Engineer: A helical aspartate, held through its backbone, is the signature residue of this site. The target is the RCK C-terminal domain of the uncharacterized transporter bll3471 from Bradyrhizobium diazoefficiens, and the binder is an antibody Fv.

Target sequence: PKTENLSYRKFQARAYRVTAAAGRTVKAIEEDIGSRTVIERIVRQGADIEPRLDTVLEAGDDIVIAGRTAAIVAAKPIIGT

Starting binder: VH: EVQLVQSGAEVKKPGSSVKVSCKASGGTFKDLAISWVRQAPGQGLEWMGAIYLIIGLTNYAQKFQGRVTITADESTSTAYMELSSLRSEDTAVYYCARVRYVAGALDYWGQGTLVTVSS VL: NFMLTQPHSVSESPGKTVTISCTRSSGDIEYGAVQWYQQRPGSAPTTVIYEDDLRPSGVPDRFSGSIDSSSNSASLTISGLKTEDEADYYCQSVDLDTFLVIFGGGTKLTVL

Predicted structure:
């Protein structure tokens, strides 16, 4: 796996299970990662939750986050697994 | 909006220590990352280290490793930077600043604390 | 880790345009976001550009930022120079592997 150059320029989406980000808003997480970051989807106990800026993340949420590849990979410690 | 207010100027003797405080208001303190940056007279900005409260990380610039200690007290919403074994070269203005975790911007700065080290 | 290199000083006349460079020594300049700070004498730095090219509220649009991948550098451009723009300017980025904050050495802008 000496394969992909994790450039800040490249964009992709990643799924995370929320742990560290529990209790924080979508807005707060997006701002810490970068203004080009969007939480696209939140699934809570099998149901879609609309990802508004004031939506509060809960432990156990599955989220899909899109943005610059290096940033969303580096964000793992503030989001979860 | 986060505001950062620092403790007042200090005059110290070589060999002693200084501890500068940085009280945060606004925002949620436990979610902050606080960086410390100093500036000697006529010199540029020099990053010293940061405390990243969400992830429990304290990180120091190599130059200051072993002399600097950065801590936080959530009950008073205050971060601290302590620099030991002071020398005259440590005379500087010391700033605290809120740093965005990944984006890395220092978007709110304290007013600065002048520390003068002289015999 | 990497270093960010800026010219020591630049100068230009009121009304003209100046560009301050910030060159990253290793790794891709686009790897981490680049910020620019303005510092007037006796004051704390303030942000004029964040995340390469974004302006905080209140910063006039004559301040702009850009990235040039071919030279591995970022630039701050100030058009319509005013005497109030005379200040020190610092670029800054983060090493995303370590969370270390990296500052450039600073550039003194003189408006003649």
């Amino acid at each position: 796996p000496k394969t992909e150059n994790l450039s800040y320029r490249k964009f992709q989406a990643r799924a995370y299970r929320v742990t560290a980000a529990a209790g924080r808003t979508v807005k707060a997480i997006e701002e810490d990662i970068g203004s080009r970051t969007v939480i696209e989807r939140i699934v809570r106990q099998g149901a879609d939750i609309e990802p508004r800026l004031d939506t509060v993340l809960e432990a156990g949420d599955d989220i899909v986050i899109a943005g610059r590849t290096a940033a969303i990979v580096a964000a793992k410690p503030i989001i979860g697994t | 909006e986060v505001q950062l207010v620092q403790s007042g100027a200090e005059v110290k003797k070589p060999g002693s220590s200084v501890k500068v405080s940085c009280k945060a208001s606004g925002g949620t303190f436990k979610d902050l990352a606080i960086s410390w940056v100093r500036q000697a007279p006529g010199q540029g900005l020099e990053w010293m280290g940061a405390i990243y409260l969400i992830i429990g990380l304290t990180n120091y610039a190599q130059k200051f490793q072993g002399r600097v200690t950065i801590t936080a007290d959530e009950s008073t919403s205050t971060a601290y930077m302590e620099l030991s074994s002071l020398r005259s070269e440590d005379t500087a203005v010391y700033y605290c600043a809120r740093v965005r975790y990944v984006a890395g911007a220092l978007d709110y700065w304290g007013q600065g604390t002048l520390v003068t080290v002289s015999s | 880790n990497f270093m960010l290199t800026q010219p020591h000083s630049v100068s230009e006349s009121p009304g003209k345009t100046v560009t301050i460079s910030c060159t990253r020594s290793s790794g891709d300049i686009e790897y981490g976001a680049v910020q620019w700070y303005q510092q007037r004498p006796g004051s704390a730095p303030t942000t004029v550009i964040y995340e390469d090219d974004l302006r905080p509220s209140g910063v006039p649009d004559r301040f702009s930022g850009s990235i040039d991948s071919s030279s591995n550098s970022a630039s701050l451009t100030i058009s319509g120079l005013k005497t109030e723009d005379e200040a020190d300017y610092y670029c800054q980025s983060v090493d995303l592997d370590t969370f270390l904050v990296i500052f450039g050495g600073g550039t003194k802008l003189t408006v003649l």

How do they meet?

Analyst: All structures and binding effects here are computed, and none has been tested experimentally. Numbering is sequential along each chain. That aspartate, target Asp32, forms backbone hydrogen bonds with heavy-chain Val102 and Ala103 in CDR-H3. Target Ile33, Ala70, Ala71, Ala74, Ala75, Pro77 and Ile78 offer a nonpolar surface, while target Arg24, Glu31 and Arg36 make salt bridges with the binder.

Engineer: The start is our incumbent, the design to beat. What does the first round, heavy-chain I55W with light-chain Y31W, do?

Analyst: The modelled interface deteriorates. In CDR-H2, heavy-chain Trp55 keeps the packing on target Pro77 and Ile78 and adds a hydrogen bond to the Pro77 backbone. In CDR-L1, light-chain Trp31 leaves target Ala70 for Glu4 and Asn5. Light-chain Glu51 also loses contacts with target Ser35, which may outweigh the gains, but neither mutation can be singled out.

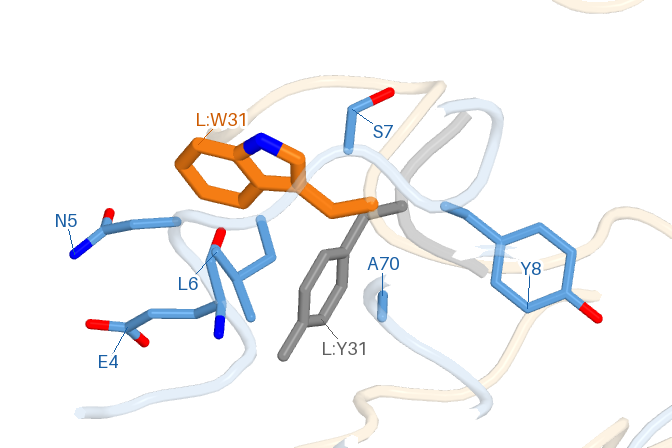
Light-chain Y31W, with the old side chain gray, the new one orange, and target residues including Glu4, Asn5 and Ala70 blue. The close-ups each come from a single predicted structure, whose polar contacts are dashed; a bond that most other predictions lack is treated as absent in the text.

Engineer: And heavy-chain I54G with light-chain D53W?

Analyst: That pair is predicted to be very harmful. Glycine gives up the CDR-H2 packing on target Arg24, and the salt bridge from heavy-chain Asp31 to that arginine goes too. In CDR-L2, tryptophan trades a salt bridge with target Arg36 for packing on Arg9. Losing these charge pairs plausibly contributes.

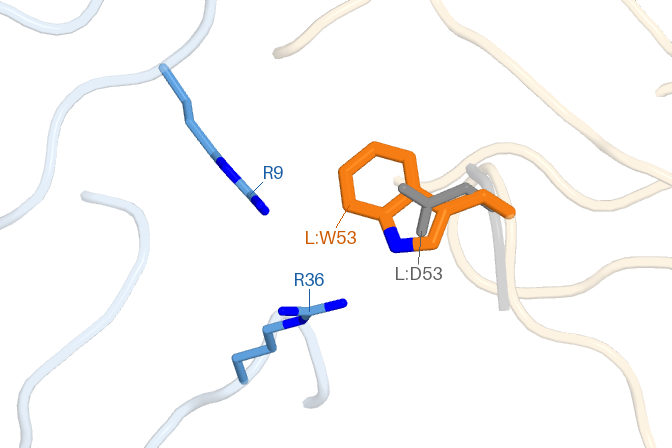
Light-chain D53W with target Arg9 and Arg36.

Engineer: What about heavy-chain Y101I?

Analyst: The modelled interface improves, making this the incumbent. Isoleucine in CDR-H3 rests against target Asp32 and Ile78, as tyrosine does, and light-chain Glu30 gains a backbone hydrogen bond to target Arg68. A compact aliphatic side chain may simply fit better here.

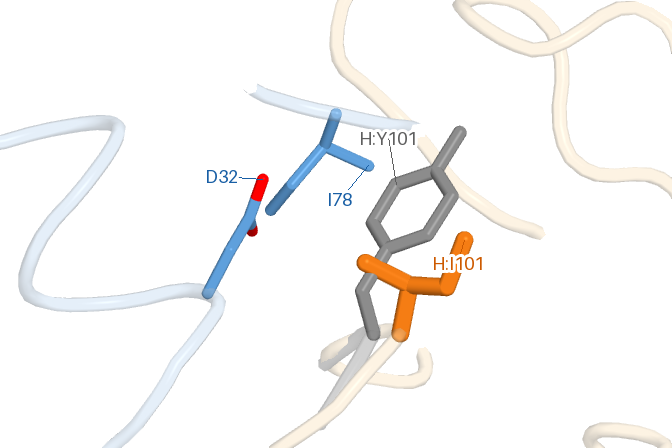
Heavy-chain Y101I with target Asp32 and Ile78.

Engineer: How does light-chain L54P fare?

Analyst: It is predicted to be slightly harmful. The CDR-L2 leucine lies against target Arg36, whereas proline only grazes Ser35 and Arg36. Lost packing or a constrained backbone could be responsible.

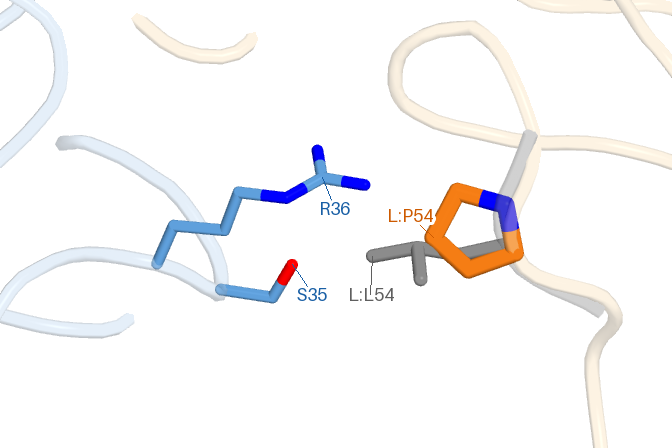
Light-chain L54P with target Ser35 and Arg36.

Engineer: Heavy-chain R100N with light-chain V34Y?

Analyst: The modelled interface deteriorates sharply, and the binder has no reliable placement. In the incumbent, heavy-chain Arg100 packs against target Glu31 and hydrogen-bonds to its backbone, while light-chain Val34 has no consistent target contact. Asparagine may be too short or tyrosine too bulky, but their effects cannot be separated.

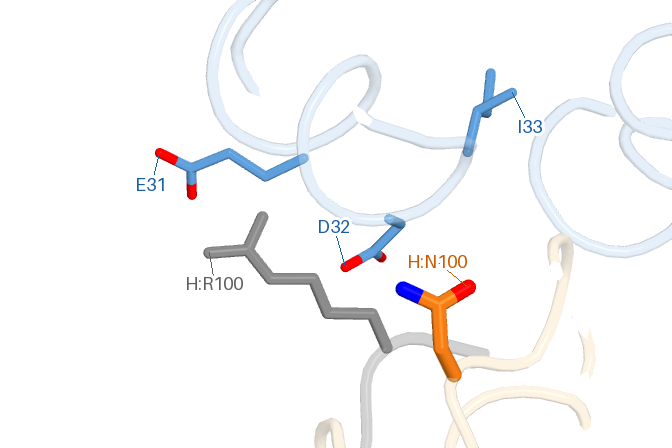
Heavy-chain R100N with target Glu31, Asp32 and Ile33.

Engineer: What does light-chain L96M do?

Analyst: It is predicted to be harmful. Leucine in CDR-L3 covers target Ala70 and Ala74, while methionine covers Ala71 and Ala74. A branched side chain may suit these small residues better than a flexible one.

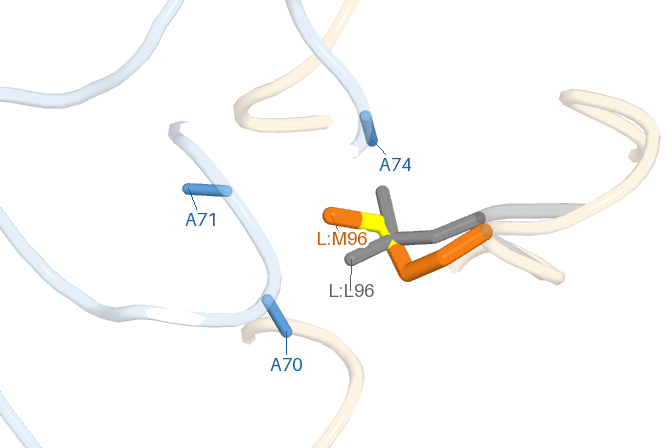
Light-chain L96M with target Ala70, Ala71 and Ala74.

Engineer: And light-chain L54K?

Analyst: The modelled interface deteriorates slightly. Packing on target Arg36 gives way to a positive charge beside it, and the binder shifts. Repulsion is a reasonable guess.

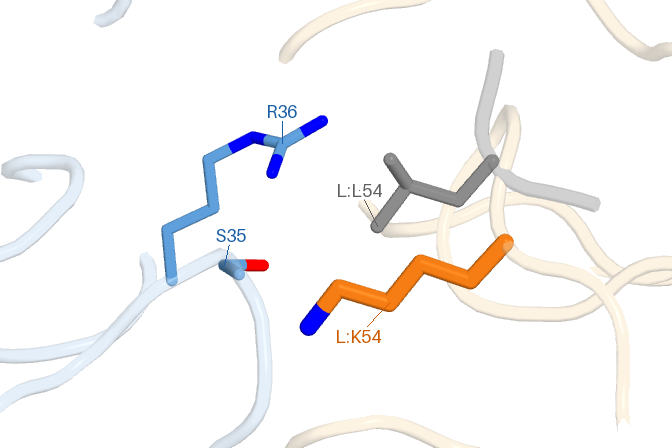
Light-chain L54K with target Ser35 and Arg36.

Engineer: What about heavy-chain D31W with light-chain L96M?

Analyst: The combination is predicted to be harmful. Tryptophan in CDR-H1 lies on target Gly23 and Arg24 but cannot keep aspartate's salt bridge. Methionine again leaves target Ala70, and the pose moves. Since L96M is unfavorable alone, tryptophan's share is unclear.

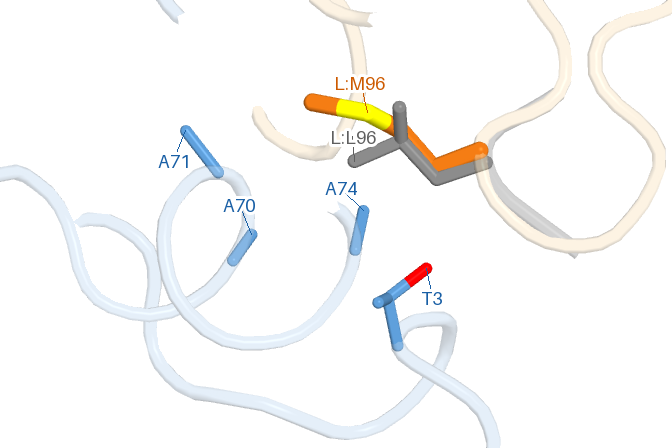
Light-chain L96M with target Thr3, Ala70, Ala71 and Ala74.

Engineer: How about light-chain A33Q and L54E together?

Analyst: The modelled interface deteriorates. Alanine only brushes target Arg68, whereas glutamine hydrogen-bonds to it and reaches Tyr8, and glutamate adds a salt bridge with target Arg36. However, heavy-chain Ile55 loses target Pro77 and light-chain Leu96 loses target Ala70. The polar gains may come at the cost of packing.

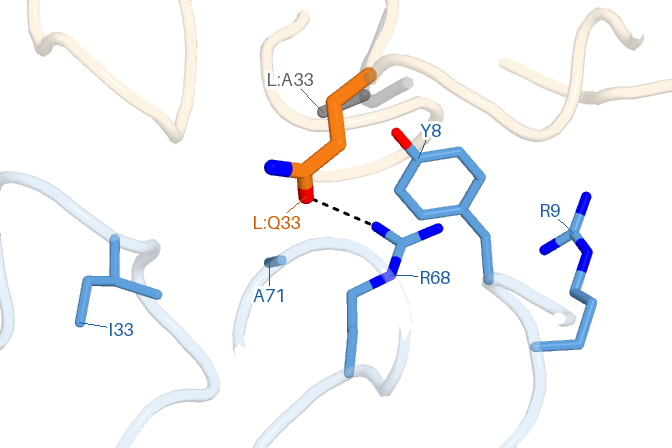
Light-chain A33Q with target residues including Tyr8 and Arg68.

Engineer: Heavy-chain A103N with light-chain A33Y?

Analyst: This is predicted to be severely harmful, and no dependable pose emerges. In the incumbent, heavy-chain Ala103 bonds to the backbone of target Asp32, and light-chain Ala33 sits near target Arg68. Either larger residue might crowd the interface.

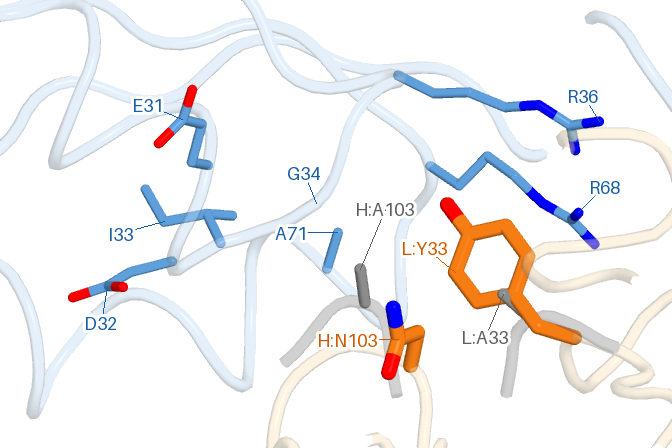
Light-chain A33Y and heavy-chain A103N with target residues including Asp32 and Arg68.

Engineer: What happens with light-chain V34Q?

Analyst: It is predicted to be harmless but no better, so the incumbent stays. Neither side chain at this CDR-L1 position holds onto the target, and gains and losses elsewhere seem to cancel.

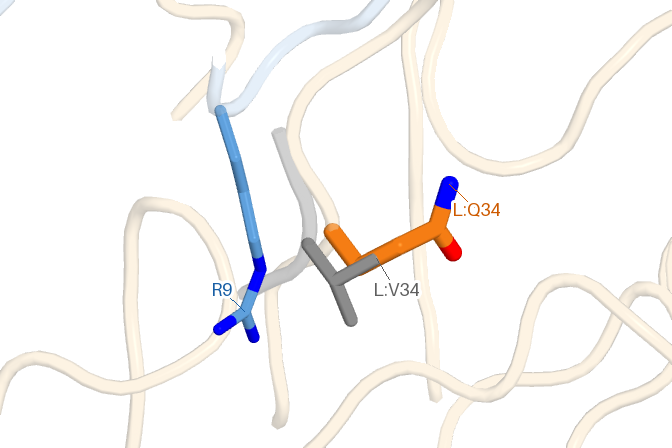
Light-chain V34Q with target Arg9.

Engineer: And heavy-chain I54S with I55L?

Analyst: The modelled interface improves slightly, and both join the incumbent. Serine keeps the packing on target Arg24 and adds a hydrogen bond, while leucine keeps target Ile78 but releases Pro77. A hydroxyl suits arginine's polar tip, though the credit belongs to the pair.

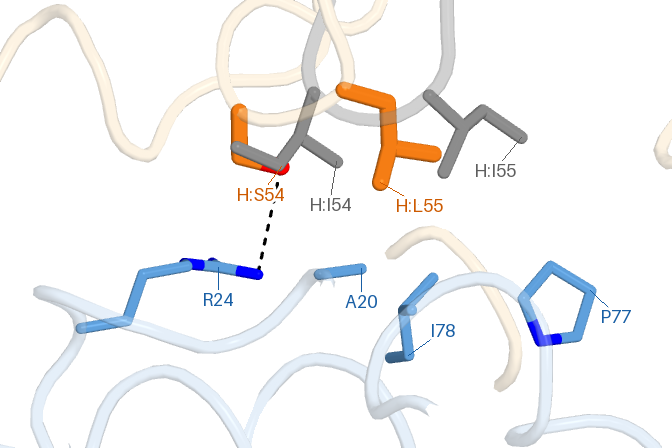
Heavy-chain I54S and I55L with target Ala20, Arg24, Pro77 and Ile78.

Engineer: Heavy-chain L57K with light-chain G32A?

Analyst: They are predicted to be harmless, with no gain to carry forward. Neither leucine nor lysine at that CDR-H2 position steadily engages the target, and the new CDR-L1 methyl group only skims target Arg68.

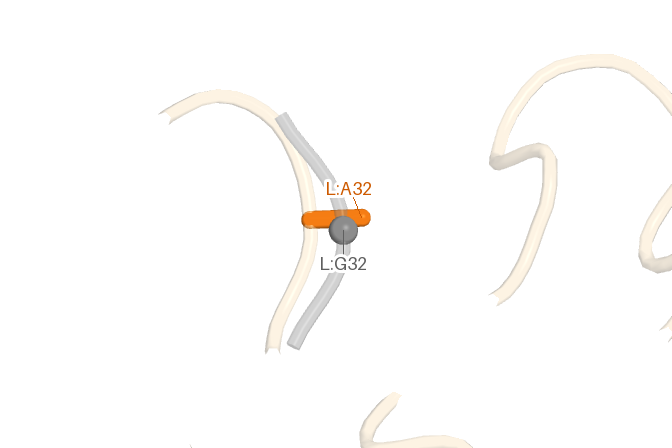
Light-chain G32A, with no target residue near enough to draw.

Engineer: What about heavy-chain T28I with light-chain G32A?

Analyst: Here the modelled interface deteriorates. The CDR-H1 position lacks steady target contact before and after, and the alanine just brushes target Tyr8. Heavy-chain Arg100 loses its packing on target Glu31, which may matter, but the mutated residues' own contacts don't explain the result.

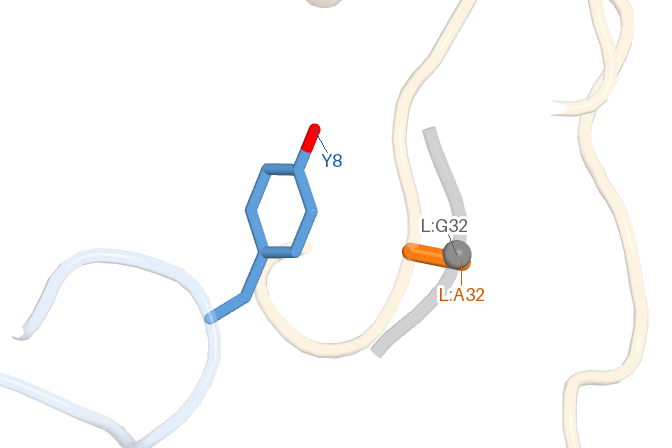
Light-chain G32A with target Tyr8.

Engineer: And heavy-chain V99R with light-chain G32A?

Analyst: The modelled interface holds level, and the incumbent stays. Both positions go from no steady contact to a faint one, arginine in CDR-H3 with target Asp32 and alanine with target Tyr8.

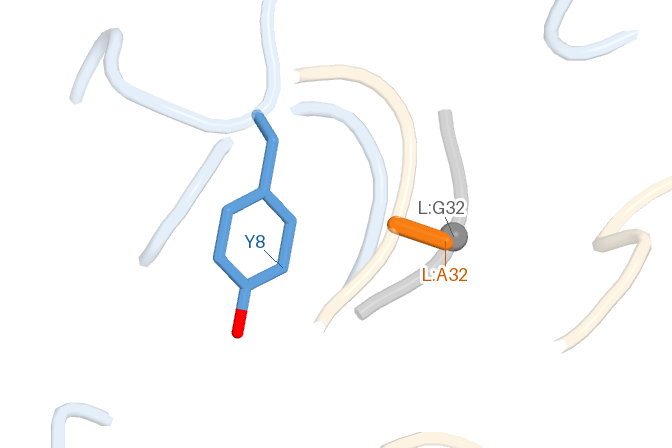
Light-chain G32A beside target Tyr8.

Engineer: How do heavy-chain R100N and light-chain L96F fare?

Analyst: They are predicted to be very harmful, leaving no trustworthy pose. The mutations replace the arginine on target Glu31 and the leucine on target Ala70 and Ala74. Both rounds containing R100N end this way, which casts suspicion on it, but neither isolates it.

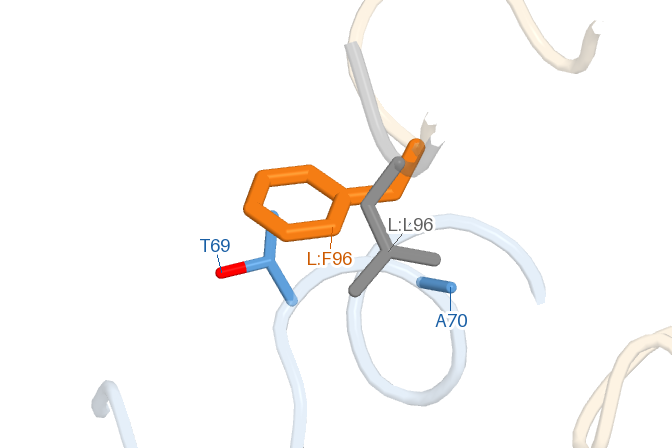
Light-chain L96F with target Thr69 and Ala70, the old binder laid onto the new pose.

Engineer: What about heavy-chain V99R alone?

Analyst: It is predicted to be harmless, without benefit, and is not kept. Arginine again hardly reaches target Asp32, and hydrogen bonds are exchanged elsewhere. This suggests that light-chain G32A adds little when paired with it.

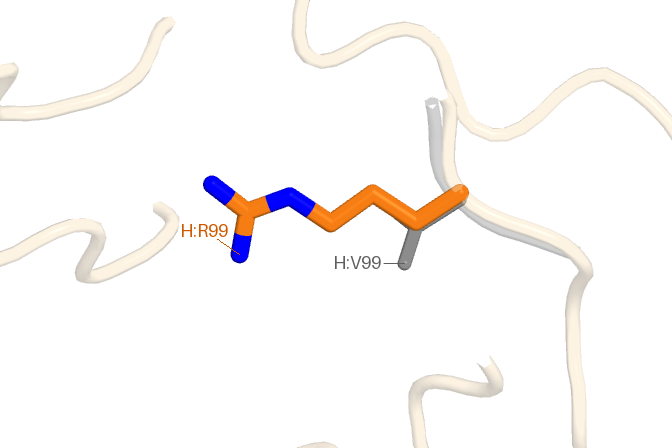
Heavy-chain V99R, with no target residue near enough to draw.

Engineer: And heavy-chain T28I with L57K?

Analyst: The pair is predicted to be slightly helpful and enters the incumbent. Neither position has a lasting target contact before or after, so the contacts offer no explanation.

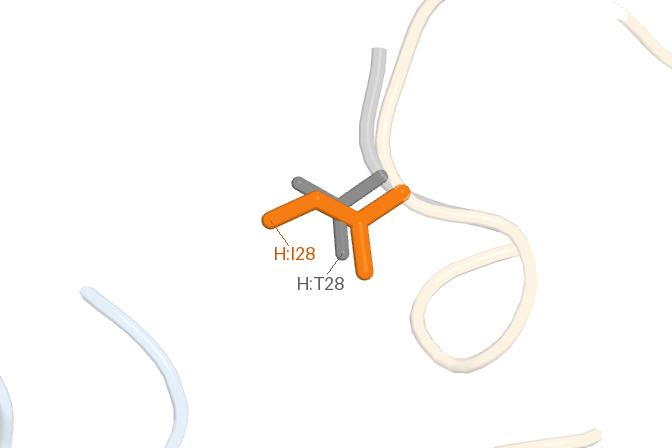
Heavy-chain T28I, with no target residue near enough to draw.

Engineer: Which design comes out best overall?

Analyst: The one carrying heavy-chain T28I, I54S, I55L, L57K and Y101I, with the light chain unchanged. Its interface is confidently modelled and predicted to be far better than the start's.

Final binder: VH: EVQLVQSGAEVKKPGSSVKVSCKASGGIFKDLAISWVRQAPGQGLEWMGAIYLSLGKTNYAQKFQGRVTITADESTSTAYMELSSLRSEDTAVYYCARVRIVAGALDYWGQGTLVTVSS VL: NFMLTQPHSVSESPGKTVTISCTRSSGDIEYGAVQWYQQRPGSAPTTVIYEDDLRPSGVPDRFSGSIDSSSNSASLTISGLKTEDEADYYCQSVDLDTFLVIFGGGTKLTVL

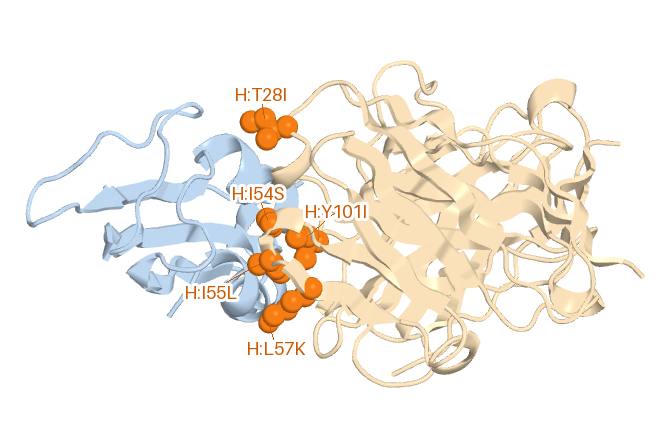
The final complex, with the target pale blue, the binder pale orange and side chains that differ from the start as orange spheres.

Engineer: So what does this target want from a binder?

Analyst: The predictions favor a CDR-H3 whose backbone meets target Asp32 through heavy-chain Val102 and a small Ala103. They favor branched aliphatic residues over the nonpolar surface: heavy-chain Val102 on target Ile33, Ala71, Ala74 and Ala75, heavy-chain Ile101 and Leu55 on target Ile78, and light-chain Leu96 on target Ala70 and Ala74. Light-chain Tyr31 and Phe99 add aromatic cover on target Ala70 and Pro77, respectively. Of the retained mutations, only Y101I shows a predicted benefit on its own.

Around that surface, they favor complementary polar groups: heavy-chain Asp31 and Ser54 at target Arg24, heavy-chain Arg100 at target Glu31, and light-chain Glu51, Asp52 and Asp53 at target Ser35, Arg68 and Arg36, respectively.

They disfavor methionine at light-chain position 96 and, mildly, proline or lysine at light-chain position 54. On the less certain evidence of paired mutations, they also argue against giving up the salt bridges, adding bulky aromatics, or gaining polar contacts at the expense of existing packing.